# Editing a minibinder against a colicin-like immunity protein

The target was a self-protective colicin-like immunity protein from Actinomycetes, or possibly one domain of it. Its binding site combined helices, carrying both hydrophobic and charged side chains, with a long loop. The binder was a helical miniprotein of 82 residues.

Target sequence: MTGPGLDEIEAWFDAVLSGRVTRDEADRWAMRWLRDDSAGLVELDAEQLWALDLLGGIDLPDGSGAGFLHSEEQVREWRDEVRVRRRQSA

Starting binder: PAPGDRELSPEERARHERYVREALEAVRKAKAGELPDPERVKRMLEEAVLELDERNSFGREVKRILEQAIVLLALTIAARRQ

The two are predicted to dock like this:
């Protein structure tokens, strides 16, 4: 089984930023792939692992209970990095 | 505090809050490639999980956060062994 490409991972970042999906939903999606890779059910390359690892834990709180560990600005920067890499890989 | 929860002492609450801060900081550093010994930090968090009070809704949430951090650190360790 093949893991998601950077185009799909970028789309999940966009969906989080636009509010089309919750951070919990994105974390669950990313962590399923990461767990399947650890179990040997899929083989993710280094680029897929890097990008999925950014989505993993995106729902973690900032410790105060009011917001998230990763700010919207940080998530946008990661989305932009994924986009750059996707375009270079084309 | 939620209705029905066992009330944590100020010392217990502070300890749980410290574990959360340490776990979250470890995740932040790991994602930045700046966590120097993720195996040691992962073990420290695993031991902290054993000290949590699960009779309290805050303690259960702290456990969830620490367990998620432990998984994320395990991924960092595996990625570094390439």
């Amino acid at each position: 089984m093949t893991g998601p490409g950077l185009d799909e991972i970028e789309a999940w970042f966009d969906a989080v930023l636009s509010g089309r999906v919750t951070r919990d939903e994105a974390d669950r999606w990313a962590m399923r792939w990461l767990r399947d890779d650890s179990a040997g059910l899929v083989e993710l390359d280094a680029e897929q692992l890097w990008a999925l690892d950014l989505l993993g834990g995106i729902d973690l709180p900032d410790g105060s209970g009011a917001g998230f560990l990763h700010s919207e600005e940080q998530v946008r920067e990661w989305r932009d990095e994924v986009r750059v890499r996707r375009r270079q890989s084309a | 505090p939620a209705p029905g929860d066992r009330e944590l002492s100020p010392e217990e609450r502070a300890r749980h809050e410290r574990y959360v801060r340490e776990a979250l900081e470890a995740v932040r550093k790991a994602k930045a490639g700046e966590l120097p010994d993720p195996e040691r930090v992962k073990r420290m968090l695993e031991e902290a999980v054993l000290e949590l009070d699960e009779r309290n809704s805050f303690g259960r949430e702290v456990k969830r956060i620490l367990e998620q951090a432990i998984v994320l650190l395990a991924l960092t360790i595996a990625a570094r062994r390439q």

Every structure and outcome described here was computed rather than measured. Each step tested a variant of the best design so far and ranked it against that design.

Step 1. Binder Gln68, on helix 3, was changed to Asn. The glutamine had hydrogen-bonded to target Asp27 and Asp59 and rested against Leu60. The variant ranked about the same and was not kept. The shorter amide still reached target Asp27, and traded its other partners for a hydrogen bond to Arg35 and contact with Met31, perhaps an even exchange.

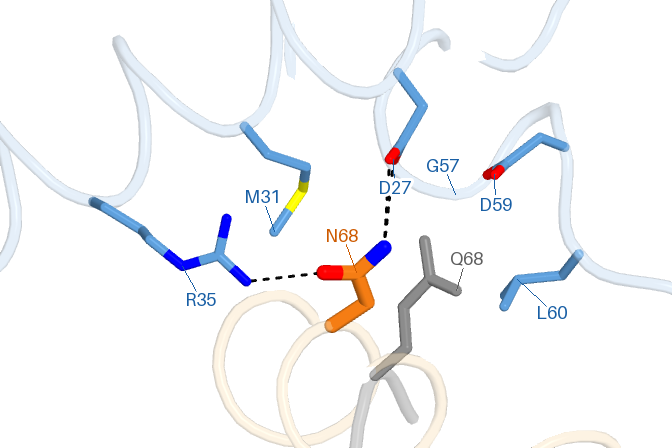
Gln68 to Asn, with the old side chain in gray, the new one in orange and target residues, including Asp27, Arg35 and Asp59, in blue. These views use one predicted model apiece and draw its polar contacts as dashes; only those that persist from model to model count as bonds in the text.

Step 2. On binder helix 1, Lys31 became Ile. The lysine had hydrogen-bonded to the target backbone at Leu54 and Gly56 and to His70, while lying against His70 and Trp78. This design ranked far worse. No reliable complex was predicted, so the cause could only be inferred: isoleucine is shorter and has no amino group to donate those bonds.

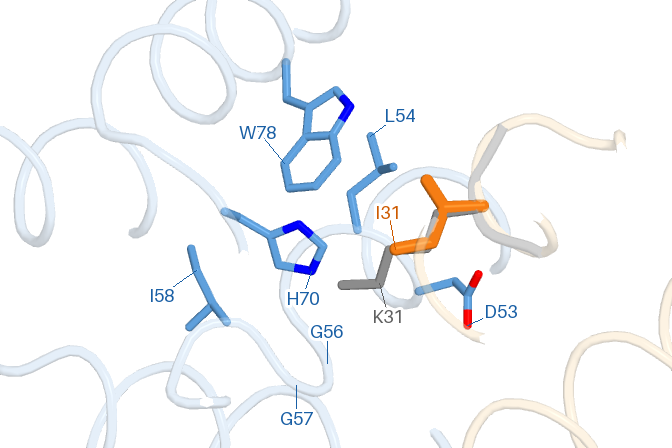
Lys31 to Ile, overlaid on the earlier pose near target Leu54, Gly56, His70 and Trp78.

Step 3. Three binder edits came together: Lys31 to His, Leu72 to Tyr and Leu75 to Asn. Lys31 had made the bonds just described, while on helix 3, Leu72 had covered target Gly56 and Gly57, and Leu75 had touched target Met31 and Leu34. The combination ranked far worse and could not be placed with confidence. Lost hydrogen bonds, crowding at the glycines or a polar group on a greasy patch could each have contributed, but none was tested alone.

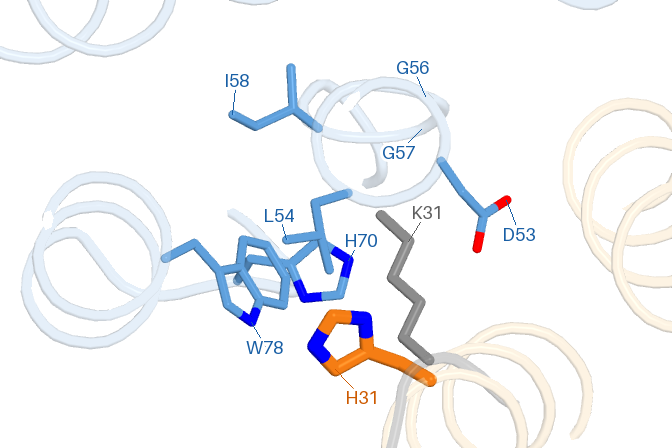
Lys31 to His, superimposed on the earlier pose beside target Gly56, His70 and Trp78.

Step 4. Binder Lys31 to Tyr put an aromatic ring in place of the chain that met the target backbone, His70 and Trp78. It ranked far worse, and its position on the target was uncertain. Tyrosine can donate a hydrogen bond, but its rigid ring probably could not follow lysine's path to the backbone.

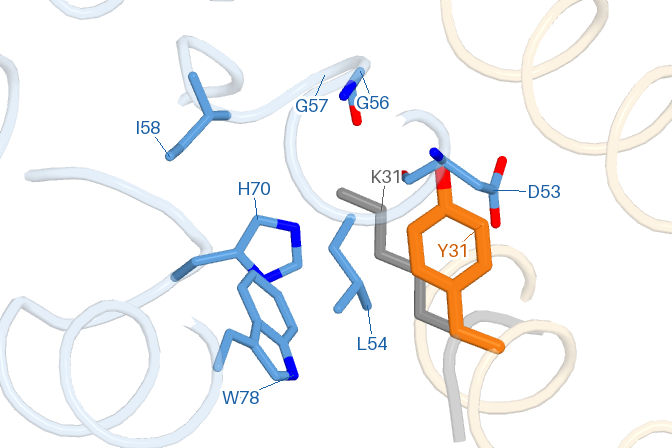
Lys31 to Tyr, laid onto the earlier pose with target Leu54, Gly56, His70 and Trp78.

Step 5. Binder Leu24, which leaned on target Leu69 from helix 1, was replaced by Phe. The result ranked far worse, with no dependable pose to inspect. Both side chains are hydrophobic, so the size or shape of the ring was the likelier problem.

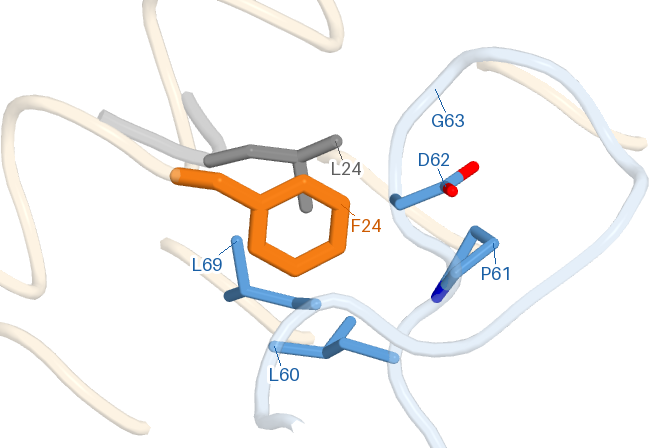
Leu24 to Phe, overlaid on the earlier pose near target Leu60, Pro61 and Leu69.

Step 6. The binder's last residue, Gln82, had only grazed target Leu49 and was changed to Val. The ranking was essentially unchanged, and the edit was dropped. Valine found no lasting partner, suggesting that little depended on this side chain.

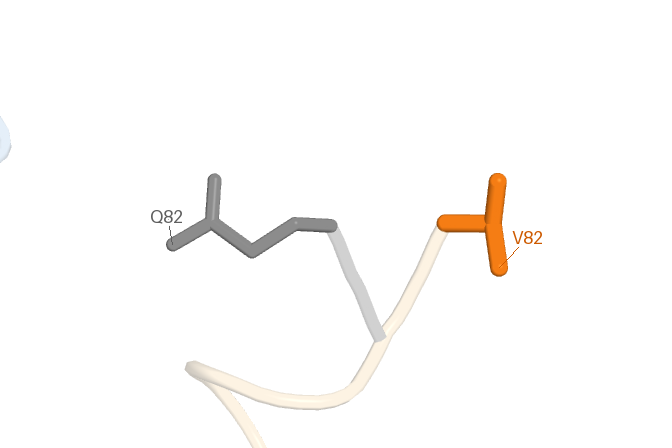
Gln82 to Val, with the old binder laid onto the new pose and no target residue close enough to draw.

Step 7. Binder Val41 to Gln altered a helix 2 position with no regular target contact. This variant ranked about level and was set aside. The glutamine did not engage the target either, which probably explained the indifference.

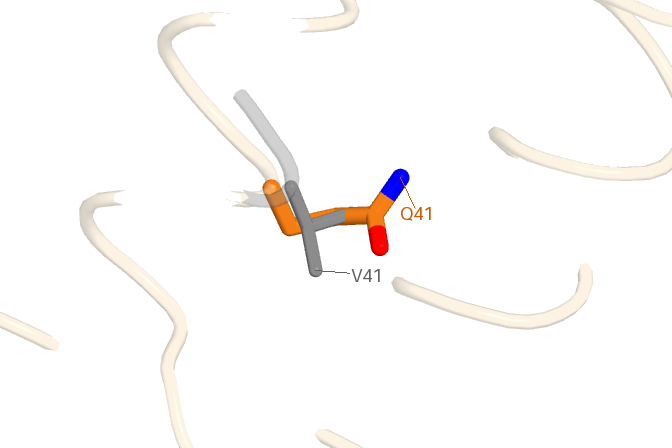
Val41 to Gln, with no target residue near enough to show.

Step 8. Binder Arg28 to Glu reversed the charge of a helix 1 residue that brushed target Leu69. It ranked about the same, so the starting design remained the best design so far. Glutamate settled against Leu69, presumably through its carbon stem, and charge seemed to matter little there.

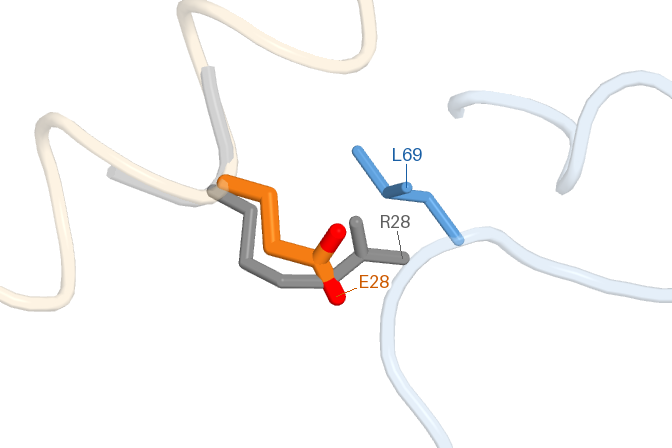
Arg28 to Glu beside target Leu69.

Step 9. Near the end of binder helix 3, Ala79, which had no consistent contact with the target, became Leu. The design ranked better, and the edit was carried forward. Leucine reached target Leu49, Trp50 and Asp53, likely burying helix surface that alanine was too short to cover. Elsewhere, binder Lys31 added a hydrogen bond to the backbone of target Asp53, and binder Leu24 and Leu75 picked up target Pro61 and Asp53, respectively.

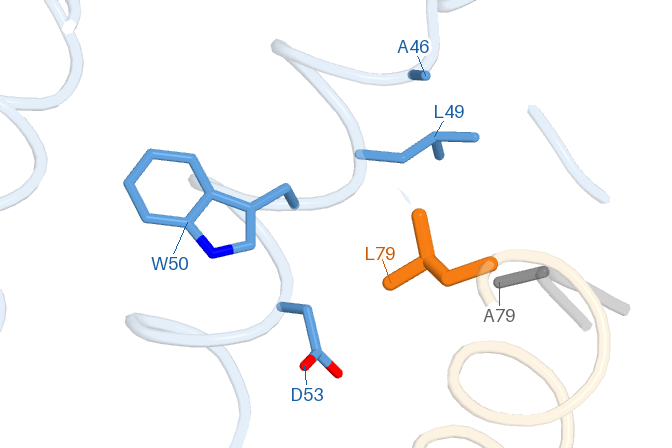
Ala79 to Leu with target Ala46, Leu49, Trp50 and Asp53.

Step 10. Binder Lys31 was changed to Arg. By now the lysine bonded to target His70 and the backbone of Asp53, Leu54 and Gly56, alongside Trp78. Despite keeping the positive charge, the variant ranked far worse. Arginine retained Asp53, Gly56 and Trp78 but lost Leu54 and His70, and binder Leu24 and Leu79 parted from target Leu69 and Asp53, respectively. Its broad, flat tip apparently fitted less well than lysine's compact amino group.

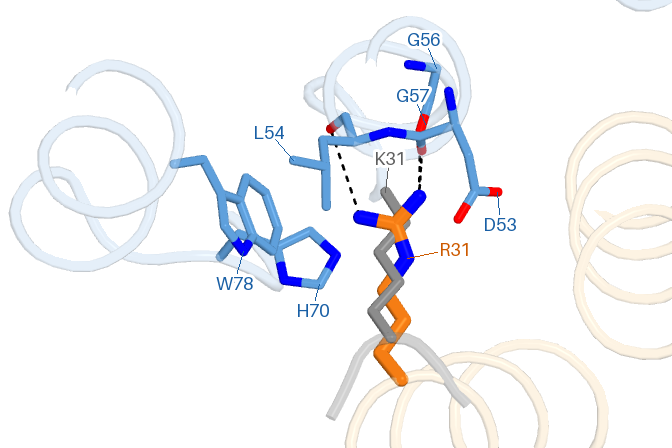
Lys31 to Arg among target Asp53, Leu54, Gly56, His70 and Trp78.

Step 11. Binder Lys31 to Thr offered a small hydroxyl side chain to the same target backbone and rings. The design ranked far worse, and no trustworthy arrangement emerged. Threonine was probably too short to reach lysine's partners.

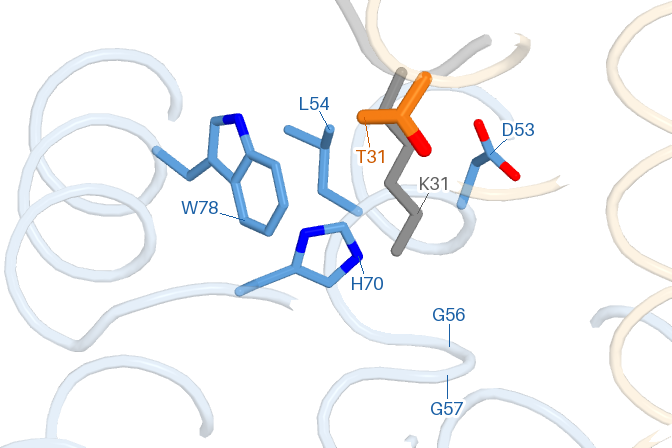
Lys31 to Thr with target Leu54, Gly56, His70 and Trp78.

Step 12. Binder Ala78, a helix 3 residue without a stable target contact, was replaced by Lys. This ranked far better and became the best design so far. The lysine formed a salt bridge with target Asp37 and lay against Leu49, so both its charged tip and its carbon chain likely helped. Along the same helix, binder Gln68 and Leu72 gained contact with target Met31, and binder Ile65 with target Leu60.

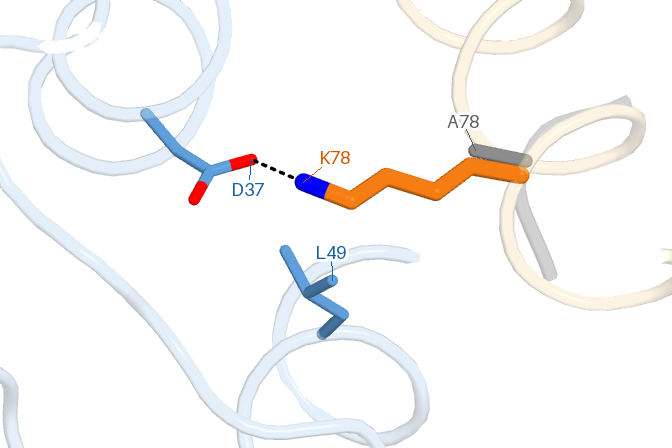
Ala78 to Lys beside target Asp37 and Leu49.

Step 13. Binder Leu24, then nestled against target Leu60, Pro61 and Leu69, became Tyr. The variant ranked far worse. Tyrosine kept Leu60 and Pro61 but lost Leu69, as did binder Val27, while binder Ile65 came away from target Leu60 and Pro61. Together with the phenylalanine result, this suggested that an aromatic ring here disturbed the fit of the surrounding loop.

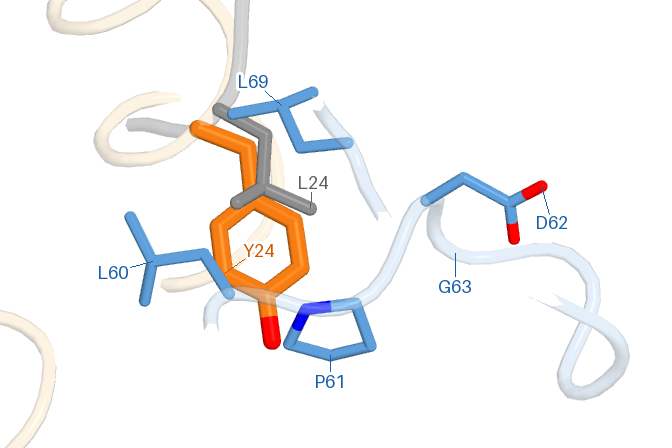
Leu24 to Tyr with target Leu60, Pro61 and Leu69.

Step 14. The binder received Val20 to Met, Arg28 to Lys and Leu75 to Ala at once. On helix 1, Val20 had lacked a steady partner and Arg28 had touched target Leu69, while Leu75 had met target Leu34, Leu49 and Asp53. The trio ranked far better, and all were kept. Met20 only skimmed target Gly63, Lys28 stayed on Leu69, and Ala75 held Leu49 and Asp53 but gave up Leu34. Binder Lys31, Val71 and Leu72 gained packing against target Leu54, Leu34 and Asp53, respectively. A smaller residue at 75 may have let helix 3 sit closer, but no single edit could be credited.

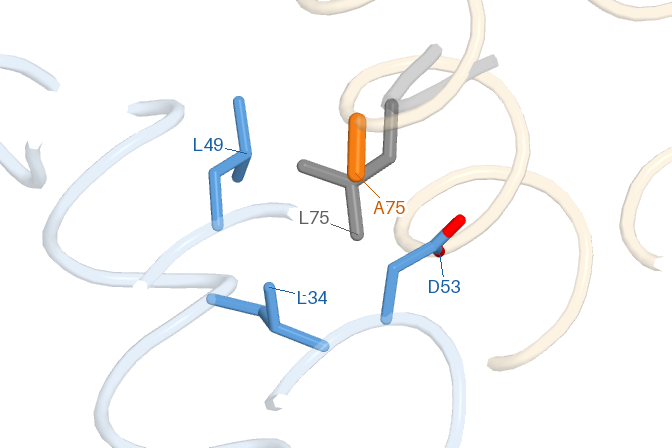
Leu75 to Ala with target Leu34, Leu49 and Asp53.

Step 15. Binder Lys31 to Ile was tried in this newer design, where the lysine kept its hydrogen bonds and pressed against target Leu54, His70 and Trp78. It ranked worse. Isoleucine touched only Trp78, although binder Thr76 gained a hydrogen bond to target Asp53 and binder Leu79 reached target Ala46. The penalty was smaller than in step 2, possibly because helix 3 now carried more of the interface.

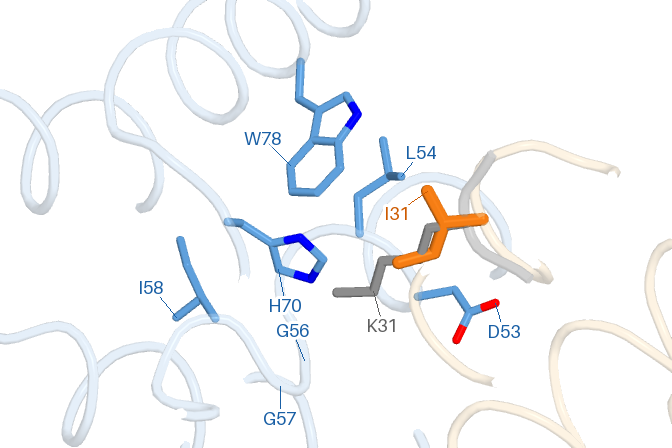
Lys31 to Ile among target Asp53, Leu54, Gly56, His70 and Trp78.

Step 16. Binder Lys28, which rested on target Leu69, was changed to Gln. The two designs ranked about equally, so lysine stayed. Glutamine made the same contact, consistent with a position tolerant of positive, negative and neutral side chains.

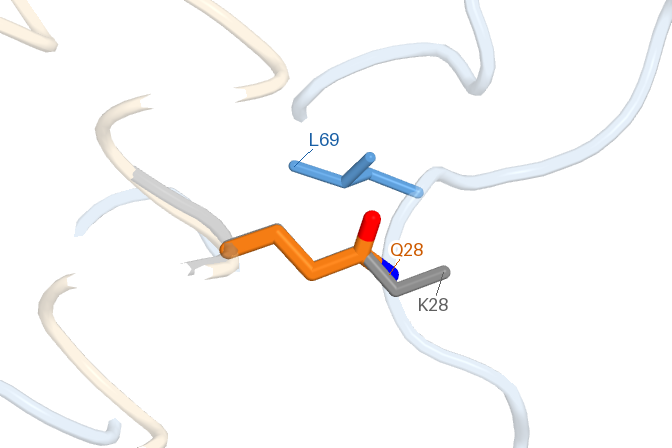
Lys28 to Gln beside target Leu69.

The best design overall came from step 14. It carried Val20 to Met, Arg28 to Lys, Leu75 to Ala, Ala78 to Lys and Ala79 to Leu, ranked far better than the start, and had a confidently predicted interface.

Final binder: PAPGDRELSPEERARHERYMREALEAVKKAKAGELPDPERVKRMLEEAVLELDERNSFGREVKRILEQAIVLLAATIKLRRQ

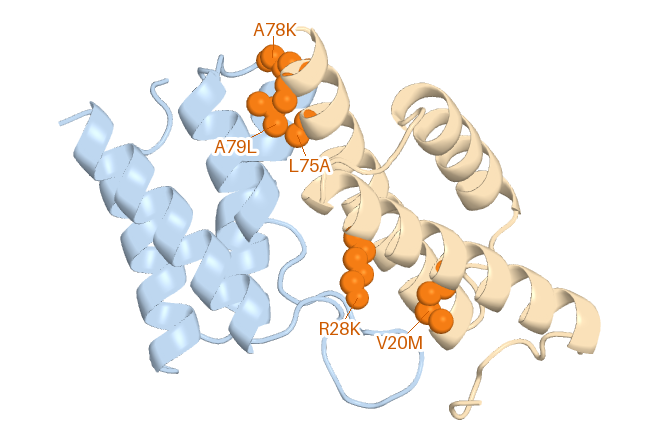
The final complex, with the target in pale blue, the binder in pale orange and side chains that differ from the start as orange spheres.

What did this target want from a binder? On helix 1, the predictions favored lysine at 31, reaching past target Trp78 to bond with His70 and the backbone of Asp53, Leu54 and Gly56. They also favored leucine at 24, which joined binder Val27 against the target loop around Leu60 and Leu69. The changes to avoid were aromatic rings at 24 and replacements for Lys31, even arginine.

On helix 3, the predictions favored a long, positive side chain at 78 for target Asp37 and a hydrophobic one such as leucine at 79 for target Leu49 and Trp50. In the final model, binder Val71 and Leu72 covered target Met31, binder Ile65 met target Leu60 and Pro61, and binder Arg64 and Gln68 supplied polar partners for target Asp59. Alanine at 75 was favored only as part of a combined change. Binder positions 28, 41 and 82 tolerated the single edits tried, as did 68 with a shorter amide.